Client: A histidine on one strand of my target sits amid the binder's contacts, touched by a methionine, a tyrosine and an isoleucine. The target is the head-to-tail stopper from Rothia, or possibly one domain of it, and the design is an 85-residue minibinder.

Target sequence: MSLIRKPRHTVTVVLRQEQDDGEGALDYVETGRIEVPCNVHPSSTTDVESFGVKPNDLYTVTAPPGIWPGDPLSLIVWEGDIYTQRGRLLKSRMGRATQHDKVYMERGNGTGL

Starting design: SIVIDELREKGKKDPSNYKDSALKIIRKYYSDEELINELSNLMDMYDVNDILVQMAKGIGDSSKQERSFEWLLEMIEELIEEFQQ

Consultant: That histidine is the target's H41. Every structure and outcome we discuss is a computational prediction, not a measurement.

Client: The first step is the binder mutation Q54W, in helix 4, where glutamine only grazes target S43, S44 and T45. What happens?

Consultant: By the model, the design is less likely to bind. Tryptophan hydrogen-bonds to target T45 and rests against T45, V48 and P55. These added contacts do not explain the setback, and we keep the starting design.

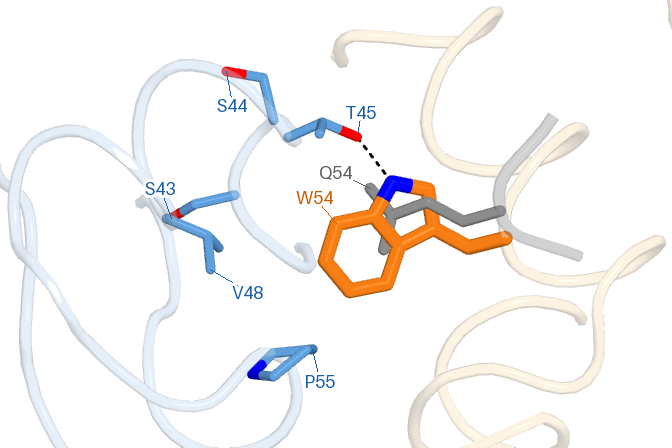
Q54W near target S43, S44, T45, V48 and P55, with the old side chain gray, the new one orange and target residues blue. Throughout, dashed lines are the polar contacts of just the one model drawn; a bond that most other predictions lack is treated as absent in the text.

Client: What about E38A? This helix 3 glutamate hydrogen-bonds to the backbone of target R96, A97 and T98, and to the T98 side chain.

Consultant: Binding becomes far less likely, and the model cannot place the binder with confidence. The carboxylate probably anchors this target loop through hydrogen bonds that alanine cannot supply.

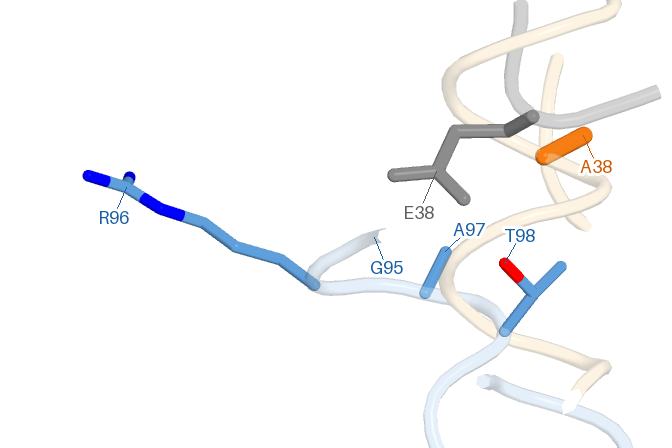
E38A laid onto the earlier design's pose, with target G95, R96, A97 and T98.

Client: One turn along, binder N41 also hydrogen-bonds to target T98. How does N41D fare?

Consultant: It is less likely to bind, by the model. Aspartate still touches T98 but loses the hydrogen bond, perhaps because it lacks the amide's donor group.

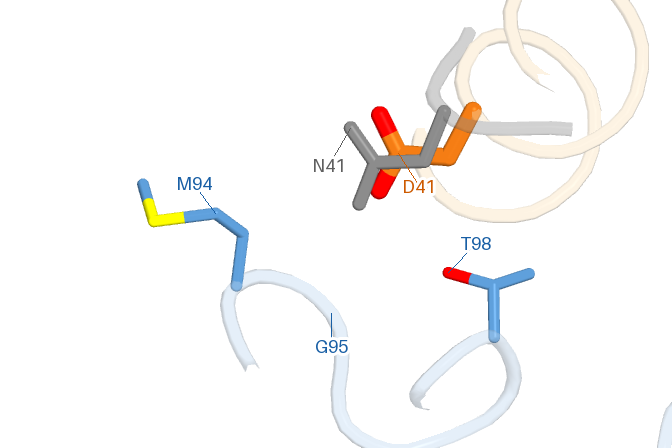
N41D beside target M94, G95 and T98.

Client: And S16E, in a binder loop with no steady target contact?

Consultant: The predicted chance of binding hardly moves. Glutamate makes no lasting contact either, so serine stays.

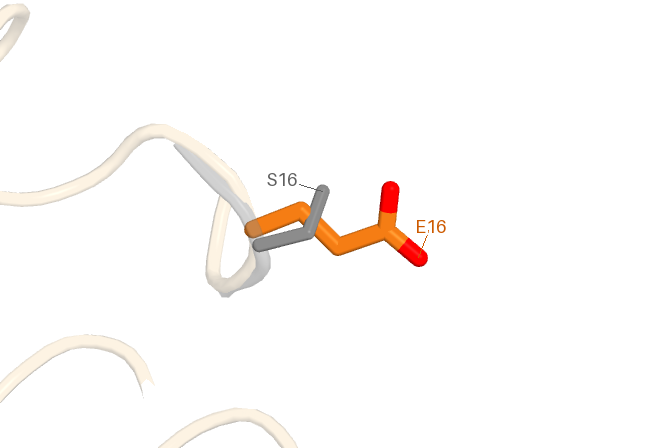
S16E, with no target residue close enough to draw.

Client: In helix 5, binder W71 lies against target R8 and H9. What does W71K do?

Consultant: The model finds it less likely to bind. Lysine keeps both contacts and adds a hydrogen bond to H9, but its positive charge may be unwelcome beside R8.

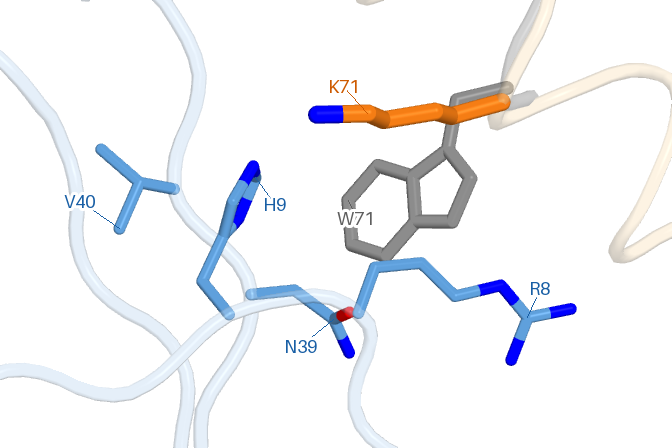
W71K with target R8, H9, N39 and V40.

Client: E78S replaces a helix 5 glutamate that touches target L3 and forms a salt bridge with R8. Does that matter?

Consultant: Binding is about as likely as before, by the model. Serine loses the bridge and only brushes L3, suggesting that this ion pair contributes little. The mutation is not kept.

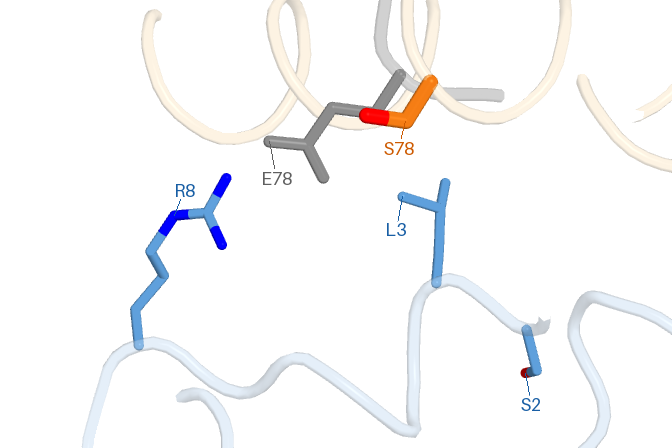
E78S near target S2, L3 and R8.

Client: What of S68A, also in helix 5? The serine lightly touches target V40, H41 and P42.

Consultant: This design is more likely to bind, by the model, and becomes the best design so far. Alanine only brushes H41 and P42, so contacts offer little explanation. Its stronger preference for helices may help, as may removing a hydroxyl from the interface.

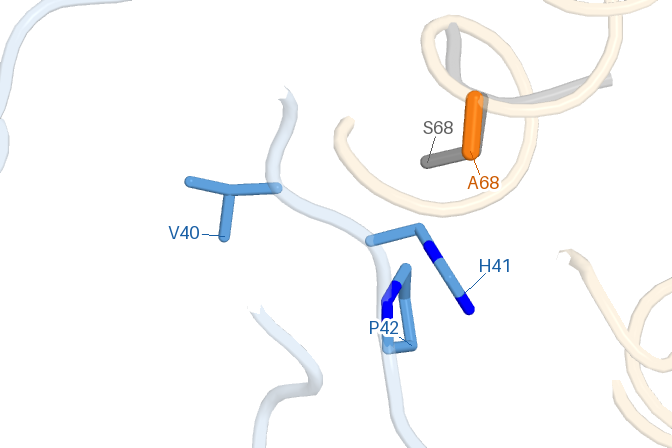
S68A facing target V40, H41 and P42.

Client: With S68A in place, the next step is I51L in helix 4, where isoleucine now just grazes target H41 and P42.

Consultant: The predicted likelihood of binding rises, making I51L/S68A the best design so far. Leucine has no steady target contact here, though binder K64 gains a salt bridge to target E79. The benefit may be indirect, since leucine suits a helix better than beta-branched isoleucine.

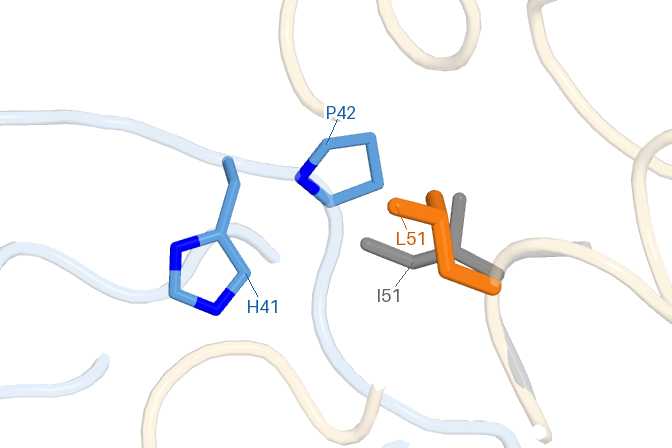
I51L beside target H41 and P42.

Client: Binder M75, in helix 5, rests on target L3. How about M75Q?

Consultant: The model rates it about equally likely to bind, so methionine stays. Glutamine also rests on L3, which apparently tolerates a polar neighbour.

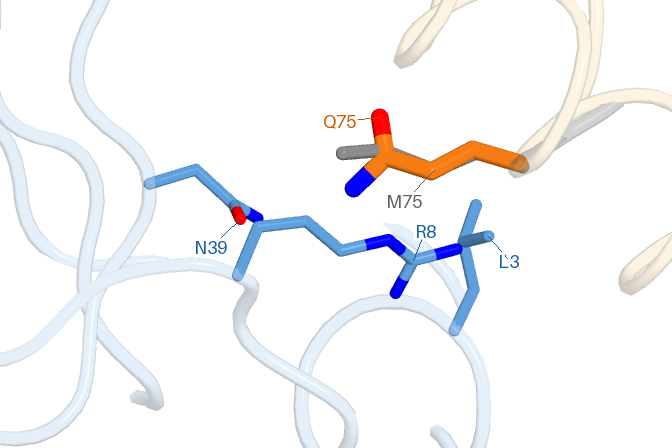
M75Q with target L3, R8 and N39.

Client: Near that helix's end, binder F83 currently leans on target R96. What does F83L give?

Consultant: A design less likely to bind, by the model. Leucine scarcely reaches R96, but that lost contact is only a tentative explanation.

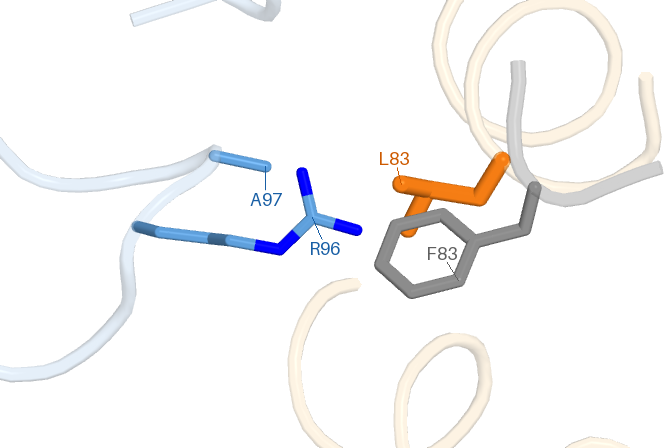
F83L near target R96 and A97.

Client: E38W returns to the glutamate that hydrogen-bonds to target R96, A97 and T98. What is predicted?

Consultant: The variant is far less likely to bind, with no reliable placement on the target. Both a small and a large replacement fare badly, which points to a need for the carboxylate itself.

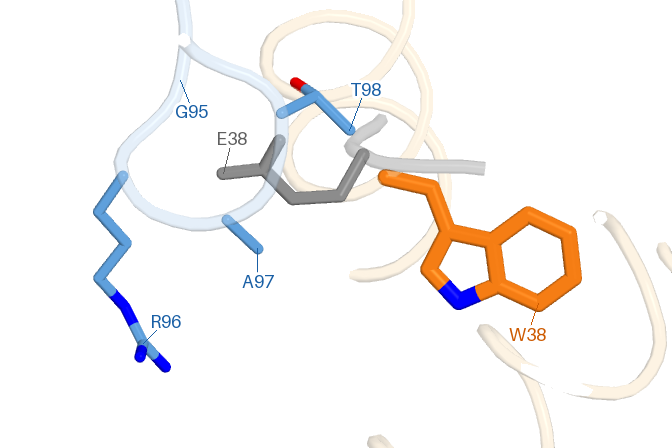
E38W laid onto the earlier design's pose, with target G95, R96, A97 and T98.

Client: Binder K64, in helix 5, lies against target Y59 and W78 and pairs with E79. What follows from K64L?

Consultant: The modelled chance of binding drops sharply. Leucine touches both aromatic residues and target P42, but cannot pair with E79. Losing the positive charge near that glutamate is a plausible cause.

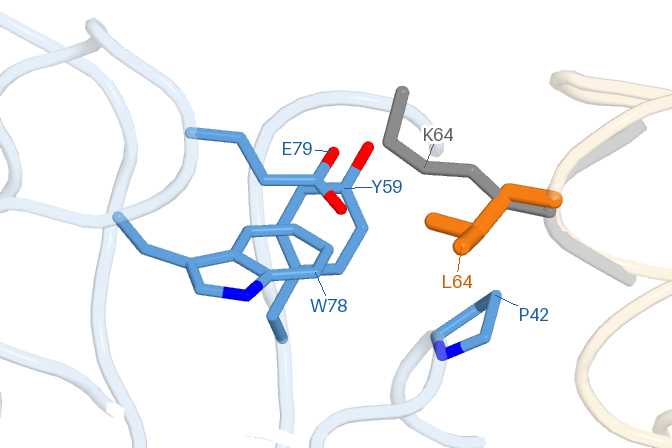
K64L among target P42, Y59, W78 and E79.

Client: And M45G? This helix 3 methionine contacts target T62, T98 and H100, while its backbone hydrogen-bonds to H41.

Consultant: By the model, binding is far less likely. Glycine retains only a faint touch on H41. It probably leaves a hollow at the interface and may also loosen the helix.

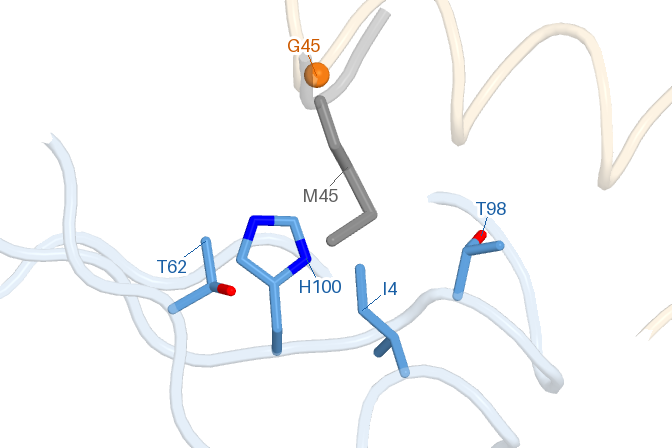
M45G with target I4, T62, T98 and H100.

Client: Binder W71 now rests only on target R8. What happens with W71E?

Consultant: The model makes it more likely to bind, so I51L/S68A/W71E is the best design so far. Glutamate touches target R8 and H9 and hydrogen-bonds to H9. Lysine makes those same contacts with the opposite result, so negative charge near R8 is the likely advantage, although no salt bridge appears.

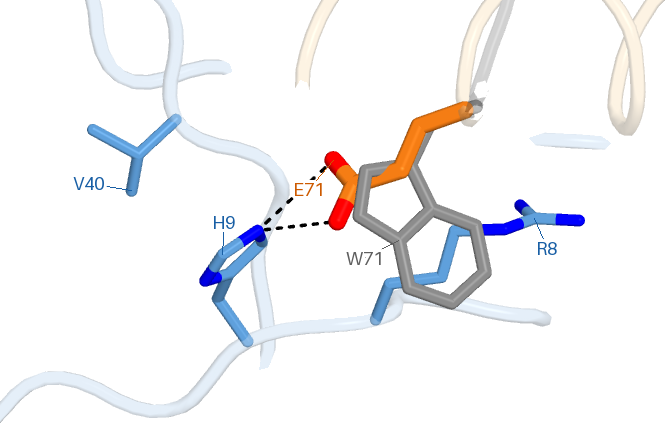
W71E beside target R8, H9 and V40.

Client: On that design, binder M45 contacts target T62 and H100 and keeps its backbone bond to H41. How does M45L compare?

Consultant: Its predicted chance of binding is essentially unchanged, and methionine stays. Leucine preserves all three contacts. Set beside glycine, this suggests that hydrophobic bulk is what counts.

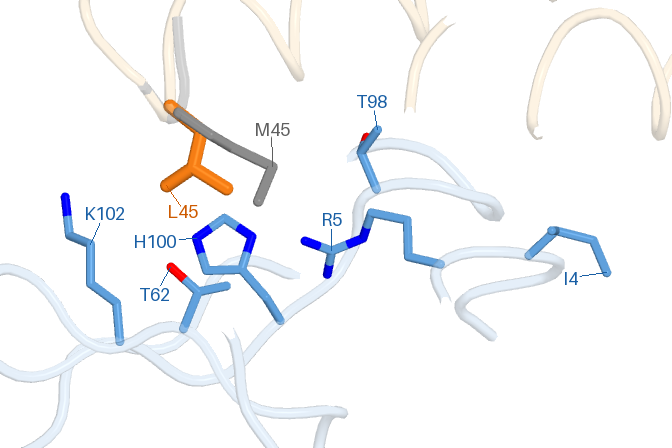
M45L with target I4, R5, T62, T98, H100 and K102.

Client: What about E78D, at the glutamate that pairs with target R8?

Consultant: It is neither more nor less likely to bind, by the model, and is not carried forward. Aspartate keeps the salt bridge. Since serine does without it at no clear cost, the position seems permissive.

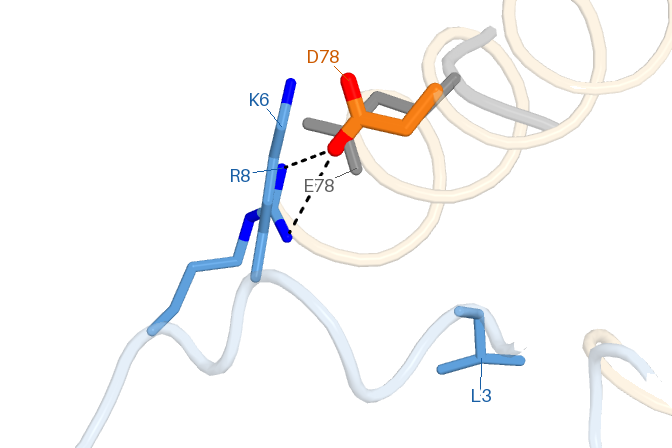
E78D near target L3, K6 and R8.

Client: Binder Y46, in helix 3, sits against target H41. What does Y46D do?

Consultant: Predicted binding becomes far less likely, and the binder shifts. Aspartate forms a salt bridge with target K102 but lies near the target's negatively charged D47, while binder M45 loses its contacts with H41 and T62. Loss of the ring and charge repulsion may both contribute.

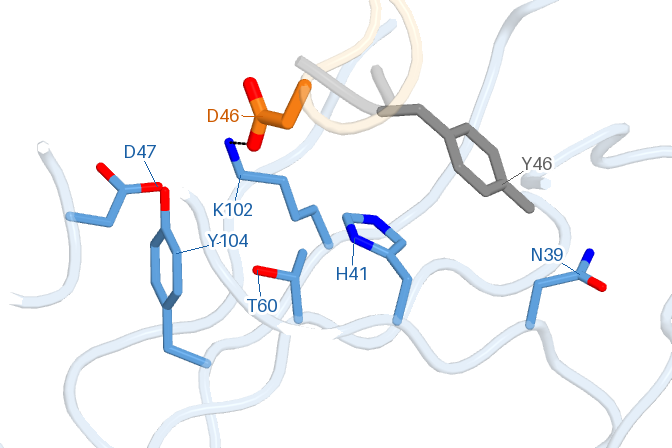
Y46D with target N39, H41, D47, T60, K102 and Y104.

Client: The backbone of binder loop residue D61 hydrogen-bonds to target N56. And D61E?

Consultant: The model leaves it about as likely to bind, so aspartate stays. Glutamate keeps that bond and adds a hydrogen bond to target Y59 and a salt bridge to R107. The cost of ordering a longer side chain may offset these gains.

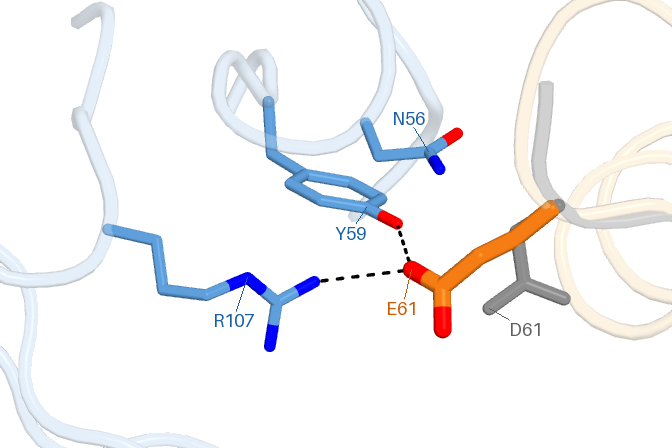
D61E beside target N56, Y59 and R107.

Client: In the best design so far, binder F83 has no steady target contact. How does F83M fare?

Consultant: There is no real change in the modelled likelihood of binding, and phenylalanine stays. Methionine makes no steady contact either. Touching target R96 thus seems dispensable, which leaves the leucine result unexplained.

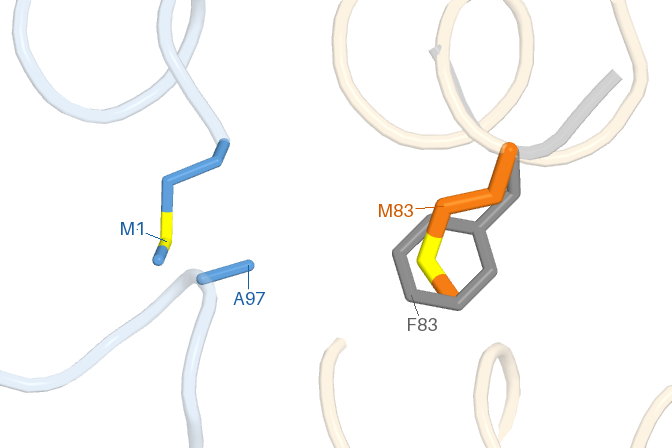
F83M near target M1 and A97.

Client: Which design is best overall?

Consultant: It is I51L/S68A/W71E, which by the model is far more likely to bind than the start and has a confidently predicted interface. In that complex, binder L51 rests on target P42, A68 on H41, and E71 on R8 and H9.

Final design: SIVIDELREKGKKDPSNYKDSALKIIRKYYSDEELINELSNLMDMYDVNDLLVQMAKGIGDSSKQERAFEELLEMIEELIEEFQQ

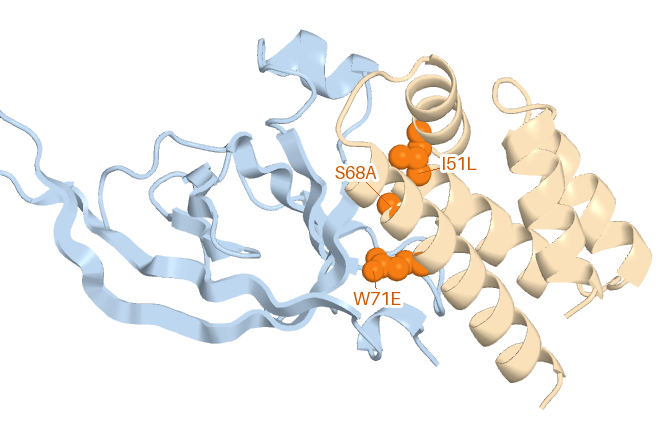
The whole final complex, with the target pale blue, the binder pale orange and the side chains of I51L/S68A/W71E as orange spheres.

Client: So what does this target want from a binder?

Consultant: The predictions favor an interface anchored by helix 3. That means glutamate at binder position 38 for the target loop from R96 to T98, and asparagine at 41 for target T98. It also means methionine or leucine at 45 against target T62 and H100, and tyrosine at 46 against target H41.

Elsewhere on the binder, they favor lysine at 64 near target Y59, W78 and E79, glutamate at 71 beside target R8 and H9, and helix-friendly leucine at 51 and alanine at 68. Binder positions 16, 61, 75 and 78 tolerate the mutations tried.

The predictions argue against replacing binder E38, removing the side chain at 45, or placing aspartate at 41 or 46, tryptophan at 54, leucine at 64 or 83, or lysine at 71. Keeping the anchors and matching local charge appear to matter more than adding contacts.